Biochemist: What surface does the binder cover on this bacterial beta-hydroxyacyl-ACP dehydratase?

Structural biologist: The edge of a beta strand and the neighboring helices and loops. All structures and binding outcomes here are computed, not measured.

Biochemist: The target sequence is: MLTPQEVLDLIPQQRPFRFIDRLVELGESAAVGEYTFRVDETFYEGHFPDNPVTPGVILVEAMCQTGLVALGIHLLGLELPREEVAKTITLFTDAEVEFARVVLPESTVRITAEKIFWRRRKLKSKVRLTLADGTYVAGGTVSGMGVPREQS

The starting minibinder, our first reference, is: DEDFSYRFSMKISHEGRKFEIKGRGNNVEIESDSGKVVRFRVPVSPFSDEFRMRLWLRIAREFKEHFGIFI

In silico complex, binder last:
């Protein structure tokens, strides 16, 4: 079984495309991740000059990195050795999302993910993204599929 | 070179408007609930680690340019 740190180490996305700082919770049916948006995130230069706001599409990616990538790596690690998990990438297949609030630089967000479905490397998760105080920001469902990175 | 076997679907609700986004290989289509359709191509493999970030950034640009929506 992979530890939370081993799961984080196996997430292929790196800065500036990494939106998970730590895993608060990680289990068979759920994952909770946290991320603090930095003032120097590349997208704030264009979104928007003198009025930085986190793009909604970046919130979707943050929800995917906890709810599909991290949780998916954990679930694969229950079935496969680490070296086989490391050869797997997550393909995004479906989402249904809503946005309720904006996220500003220096905000810490919490992503909660609950497994809806896991079978044959296909994962569907119910996801919520909240501010540190629990205020709802965005959420819905995301789905993905683990596939071989090298197809061998 | 495109992988036509890869597909995704996404629904977004924003301020009472609804959008459906569908991908087939590298080709992507955004359809609004008013029937307007926007199409574009993501120039990297869907199996690459950078695909989603390129996809999201392009979607944000298309929403701004064609619907006046900032996501």
């Amino acid at each position: 079984m992979l530890t939370p740190q081993e799961v984080l180490d196996l997430i292929p996305q790196q800065r500036p495309f990494r939106f998970i700082d730590r895993l608060v919770e990680l289990g068979e049916s759920a994952a909770v991740g946290e991320y603090t948006f930095r003032v120097d995130e590349t997208f704030y230069e264009g979104h928007f000059p003198d009025n930085p706001v986190t793009p909604g599409v970046i919130l979707v990616e943050a929800m995917c990195q906890t709810g599909l990538v991290a949780l998916g790596i954990h679930l694969l690690g229950l079935e496969l050795p680490r070296e086989e998990v490391a050869k797997t990438i997550t393909l995004f297949t479906d989402a249904e999302v809503e946005f309720a609030r904006v996220v500003l630089p220096e905000s810490t967000v919490r992503i909660t993910a609950e497994k809806i479905f896991w079978r044959r490397r296909k994962l569907k998760s119910k996801v919520r993204l909240t501010l540190a105080d629990g205020t709802y920001v965005a959420g819905g469902t995301v789905s993905g599929m683990g596939v071989p990175r090298e197809q061998s | 070179d495109e992988d036509f076997s890869y597909r995704f679907s996404m629904k977004i609700s924003h301020e009472g408007r609804k959008f459906e986004i569908k991908g087939r290989g590298n080709n992507v289509e955004i359809e609004s609930d008013s029937g307007k359709v926007v199409r574009f191509r993501v120039p990297v493999s869907p199996f690459s680690d950078e695909f989603r970030m390129r996809l999201w950034l392009r979607i944000a640009r298309e929403f701004k340019e064609h619907f006046g929506i900032f996501i």

What does mutating the binder with D1S/S9T/F70M do?

Structural biologist: D1 has no stable contact, S9 pairs its backbone with target T93 and A95, and F70 touches target F48. This design scores above the start and becomes the reference. Those contacts persist, and strand pairing extends to target F99. Threonine's preference for strands may help.

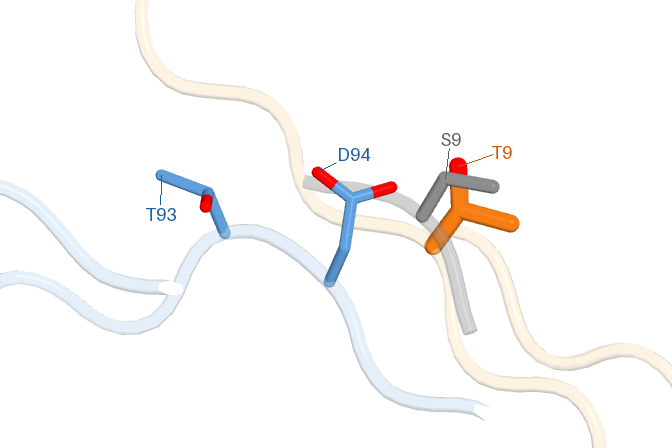
S9T beside target T93 and D94, with the old side chain gray, the new orange and target residues blue. These views use one predicted model apiece and draw its polar contacts as dashes; only those that persist from model to model count as bonds in the text.

Biochemist: What about K11H/W56R?

Structural biologist: Strand residue K11 rests on target E96; helix residue W56 contacts target F17, V57, V60, E61 and F92. The score is essentially unchanged, so the reference stays. H11 keeps lysine's contacts, and R56 forms a salt bridge with target E61, perhaps offsetting lost packing.

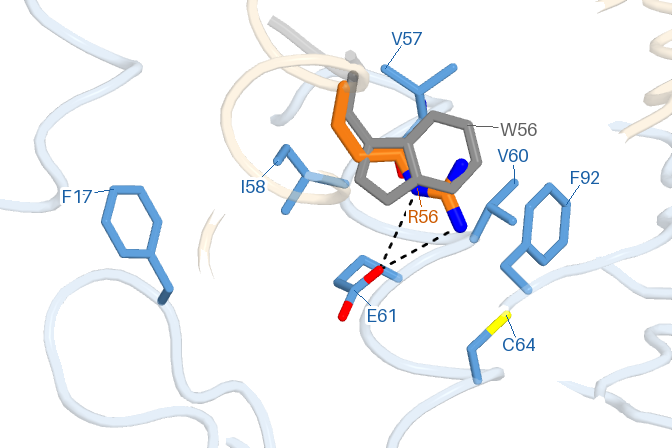
W56R near target V57, E61 and F92.

Biochemist: And M53F/I59W?

Structural biologist: In the helix, M53 touches target F17 and I59 touches target V57. The pair is predicted to impair binding and is dropped. Both contacts survive and F53 adds target P16, but binder Y6 loses its packing against target F92. The larger rings may shift the fit.

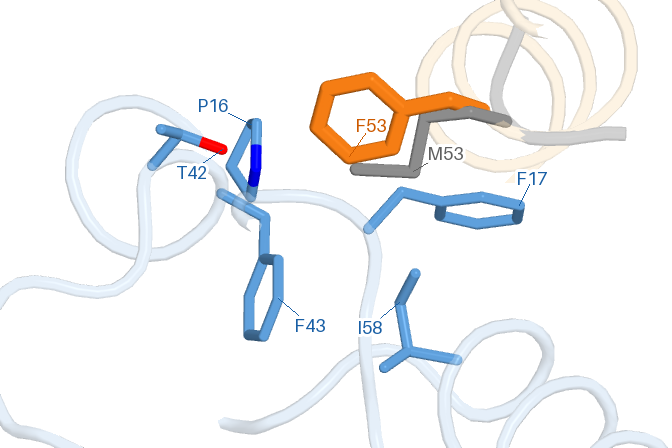
M53F near target P16 and F17.

Biochemist: How does Y6R/R52V/I71K fare?

Structural biologist: Loop residue Y6 lies against target L91 and F92, hydrogen-bonding to the latter's backbone. R52 contacts target F17 and F92 and bridges to E61; terminal I71 touches target F99. This design is inferior by the score. Although K71 bonds to target R101's backbone, R6 and V52 both lose target F92, a plausible cost.

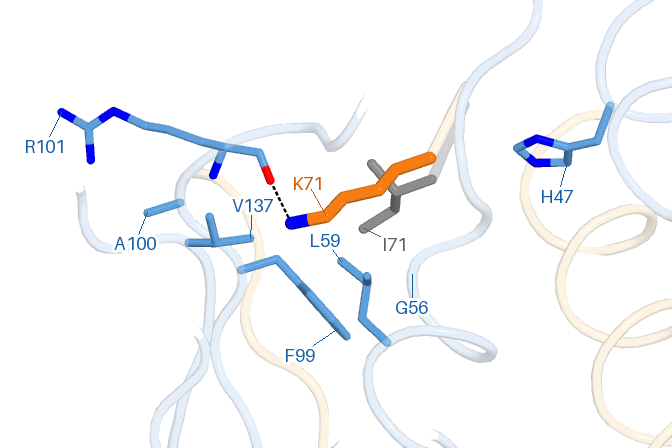
I71K near target F99 and R101.

Biochemist: And K11Y/F47Y/L57F?

Structural biologist: K11 lies on target E96, loop residue F47 meets target L91 and V147, and L57 grazes target F43 and I58. The design scores level with the reference, which stands. The tyrosines preserve the old contacts, and F57 packs more fully without evident benefit.

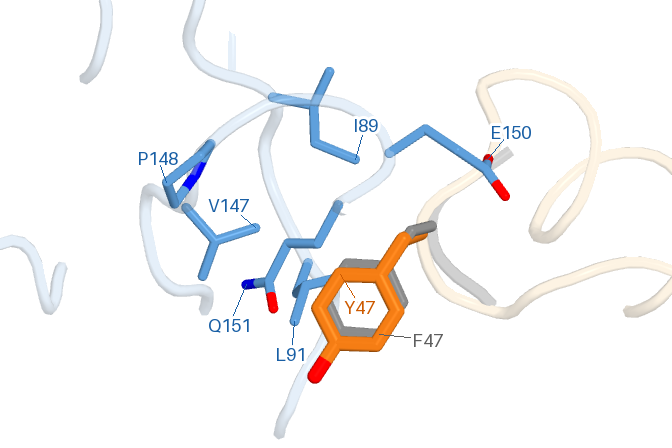
F47Y near target L91 and V147.

Biochemist: What happens with W56L/A60H?

Structural biologist: W56 spans target F17 to F92 and hydrogen-bonds to E61, while A60 only brushes target H47, P55 and V57. This is predicted to improve binding and becomes the reference. L56 retains target F17, V57 and E61; H60 bonds to target H47 and rests on P55. The binder's tail gains backbone bonds to target G56 and V57, so the smaller leucine may allow closer seating.

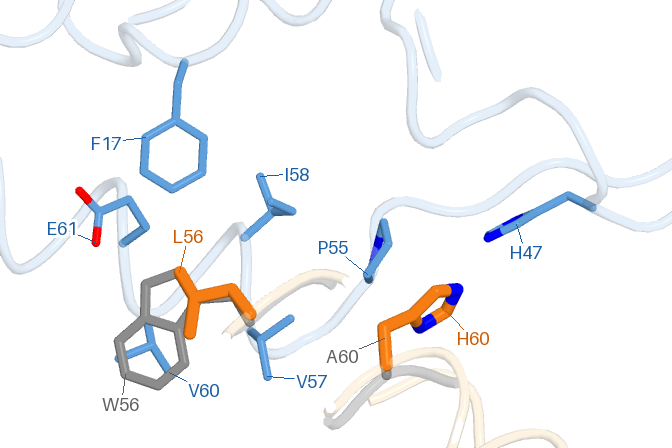
W56L/A60H near target H47, P55, V57 and E61.

Biochemist: And M10I/R52M?

Structural biologist: Strand residue M10 touches target V60 and F92; R52 meets target F17, F92 and E61. The design is superior by the score, so both mutations carry forward. I10 contacts target F92 and A95, and M52 keeps only F17. Binder P46, F47 and D49 gain target L91, I89 and Q14, respectively. The salt bridge appears dispensable, though neither mutation earns separate credit.

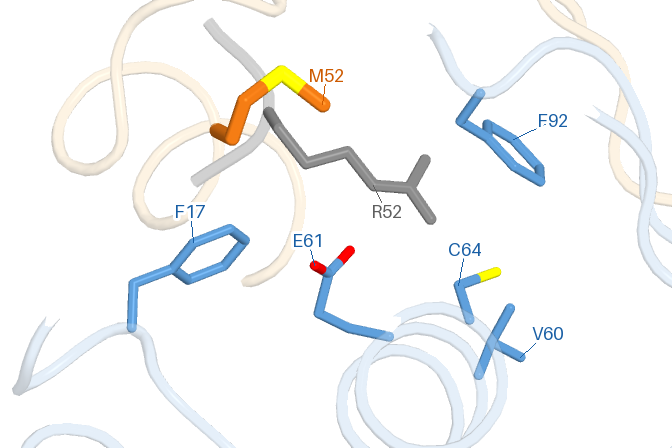
R52M near target F17, E61 and F92.

Biochemist: What does Y6K/I12F do?

Structural biologist: Y6 holds target L91 and F92, and I12 sits against target F99. The design is predicted to bind far more weakly. F12 keeps its partner, but K6 has no lasting contact, suggesting the tyrosine matters. The recent gains at binder P46, F47 and D49 also vanish.

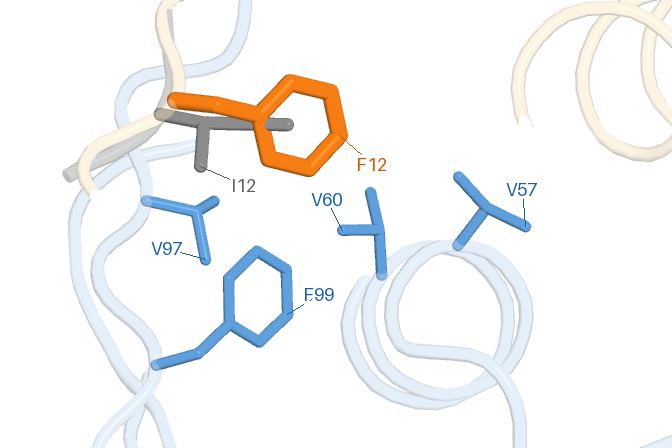
I12F near target V97 and F99.

Biochemist: And Y6F/M53L?

Structural biologist: Y6 bonds to target F92's backbone, and M53 touches target F17 and F43. This scores far below the reference. F6 keeps only target L91, and L53 only F17. Tyrosine's hydroxyl, methionine's reach, or both may matter.

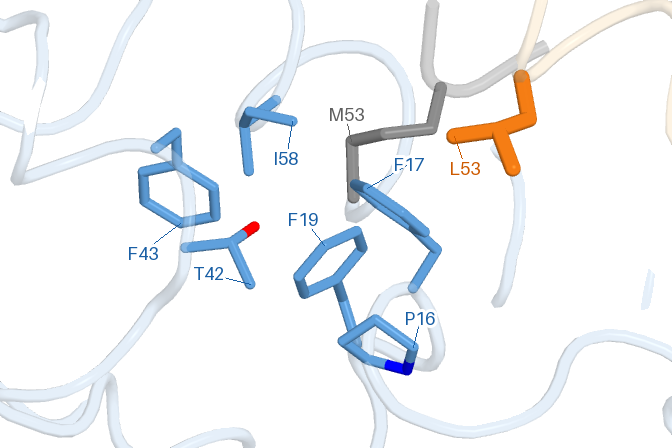
M53L near target F17 and F43.

Biochemist: How about F8M/F47D/D49S?

Structural biologist: F8 touches target F92, F47 meets target I89 and V147, and D49 contacts target Q13, F17 and Q14's backbone. The combination is predicted to impair binding. M8 retains its partner, but S49 keeps only target F17 and D47 loses steady contact. A carboxylate probably suits that nonpolar patch poorly.

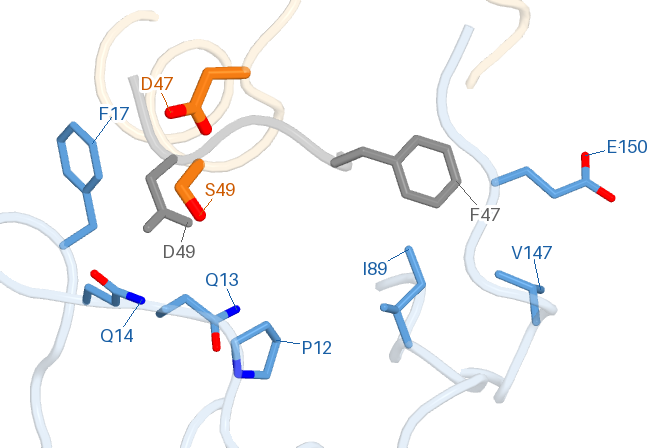
D49S/F47D near target Q14, F17, I89 and V147.

Biochemist: And I10V/K11S?

Structural biologist: I10 packs against target F92 and A95, and K11 against target E96. The result is markedly inferior by the score. Both positions keep their partners. Binder P46, F47 and D49 again lose their gains, but that recurs across unrelated mutations and explains little.

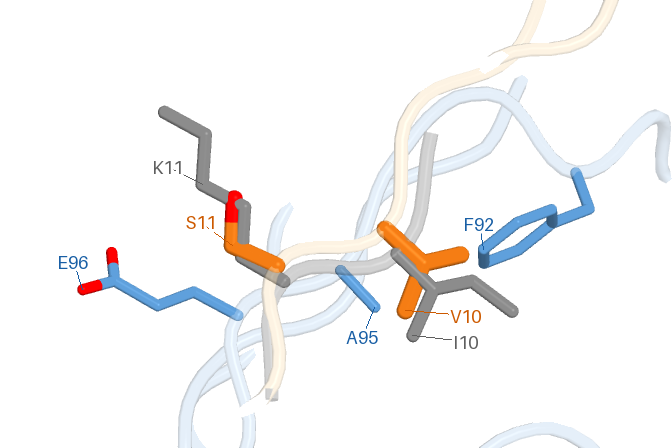
K11S/I10V near target F92, A95 and E96.

Biochemist: What about K11F/L56W?

Structural biologist: K11 touches target E96, and L56 nestles among target F17, V57, I58 and E61. The design is predicted to bind more weakly. F11 keeps lysine's contacts; W56 bonds to target E61 and reaches V60 but loses I58. Its bulk may hinder seating.

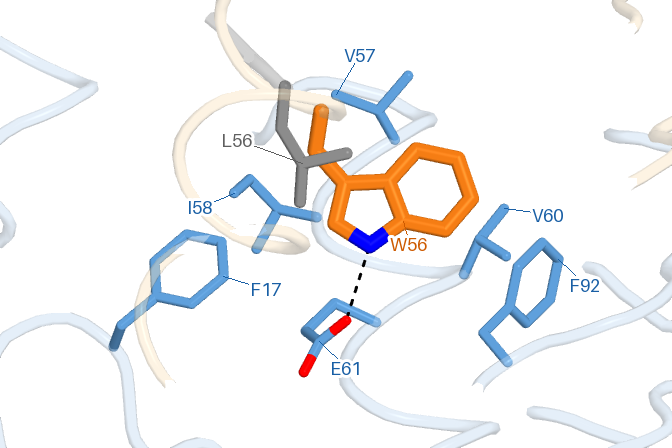
L56W near target I58, V60 and E61.

Biochemist: And R7D/I71R?

Structural biologist: R7 skims target F92 and T93, while I71 touches target F99 and bonds through its backbone to G56 and V57. This is predicted to impair binding severely. D7 remains peripheral, and R71 trades those contacts for target V102, suggesting a dislodged tail.

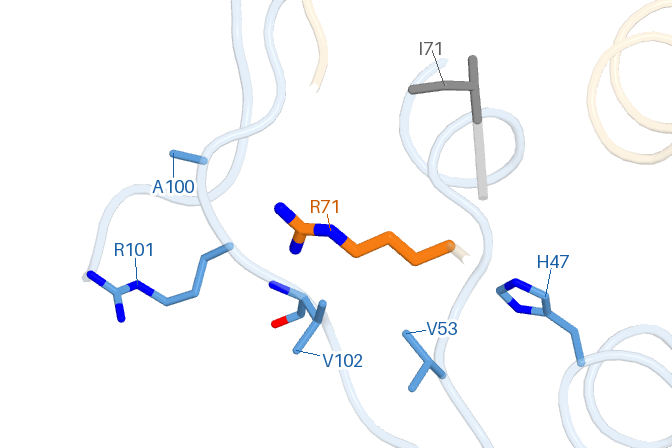
I71R near target R101 and V102, with the old binder overlaid on the new pose.

Biochemist: How does R7Y/M53E/L56H do?

Structural biologist: R7 is marginal, M53 meets target F17 and F43, and L56 meets target F17, V57, I58 and E61. The design falls far below the reference in score. Y7 stays marginal, E53 loses target F43, and H56 bonds to target E61 but loses I58. Polar groups may sit poorly among these hydrophobic residues.

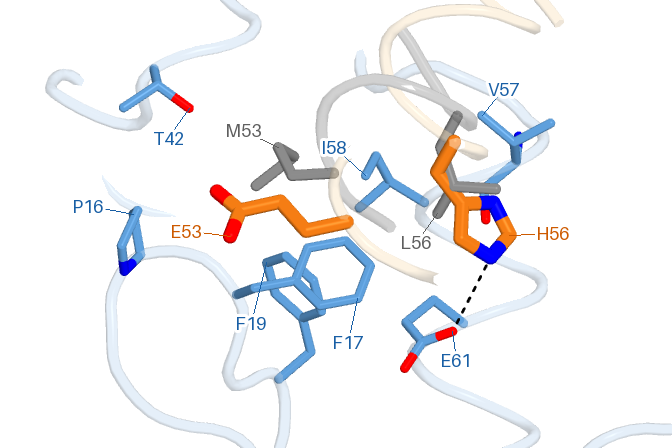
L56H/M53E near target F17, I58 and E61.

Biochemist: And Y6S/L56R?

Structural biologist: Y6 covers target L91 and F92; L56's partners include target F17 and I58. Predicted binding is much weaker. S6 merely grazes target L91, while R56 bridges to target E61 but loses F17 and I58. Arginine was tolerated earlier in place of tryptophan, so losing Y6 may be the larger cost.

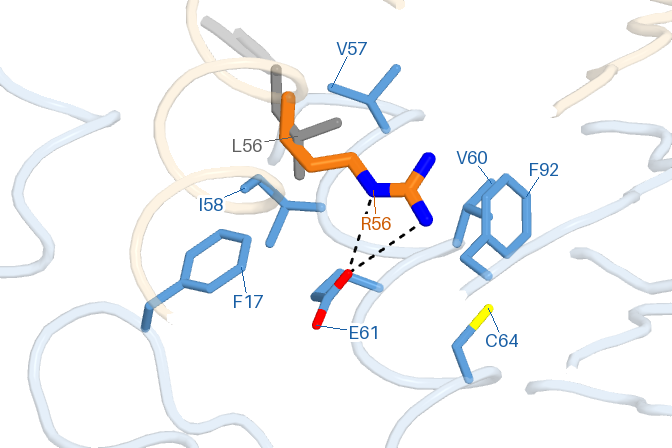
L56R near target V57, V60 and E61.

Biochemist: What about I10M/L56W?

Structural biologist: I10 meets target F92 and A95, and L56 meets target F17, V57, I58 and E61. These reversions score below the reference. M10 keeps isoleucine's partners, while W56 swaps target F17 and I58 for V60 and F92. That again hints that leucine fits better.

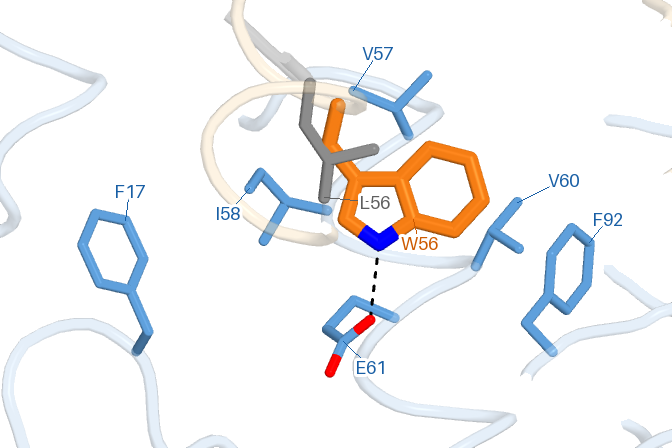
L56W near target F17, I58 and F92.

Biochemist: And Y6R/F47L/M53F?

Structural biologist: Y6 touches target L91 and F92, F47 target I89 and V147, and M53 target F17 and F43. The design is greatly inferior by the score. R6 loses target F92, L47 has no stable partner, and F53 exchanges target F43 for P16. Several supports probably weaken together.

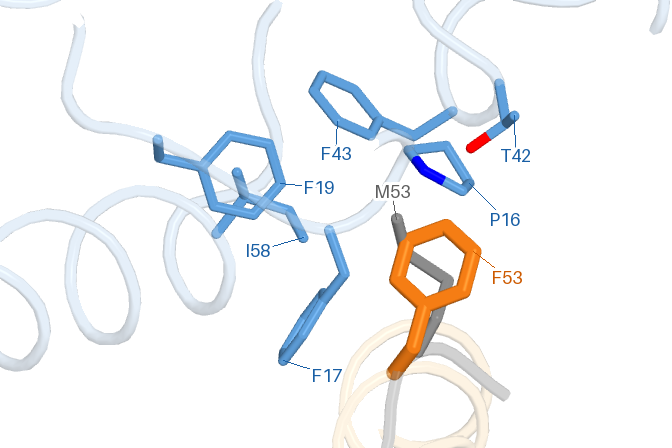
M53F near target P16, F17 and F43.

Biochemist: Which design is best overall?

Structural biologist: The one carrying D1S/S9T/M10I/R52M/W56L/A60H/F70M. It scores far above the start, with a confidently predicted interface: SEDFSYRFTIKISHEGRKFEIKGRGNNVEIESDSGKVVRFRVPVSPFSDEFMMRLLLRIHREFKEHFGIMI

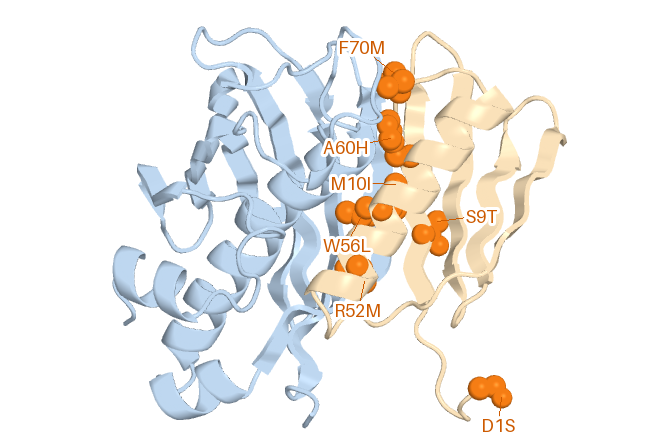
The final complex, with the target pale blue, the binder pale orange and side chains differing from the start as orange spheres.

Biochemist: So what does this target want?

Structural biologist: The predictions favor a binder strand, positions 9 to 13, paired with target T93 to F99, with isoleucine at 10 and some latitude at 11. They favor tyrosine at binder position 6 against target L91 and F92, an aromatic at 47 by target I89 and V147, and aspartate at 49 by target Q14. In the binder's helix, they favor methionines at 52 and 53 and leucine at 56 around target F17, plus histidine at 60 by target P55. Binder M70 and I71 secure the tail at target G56 and V57.

They disfavor replacing binder Y6 or M53, adding charge at 47 or 71, and giving up leucine at 56 for a bond to target E61. Since the mutations come in groups, each individual preference remains an inference.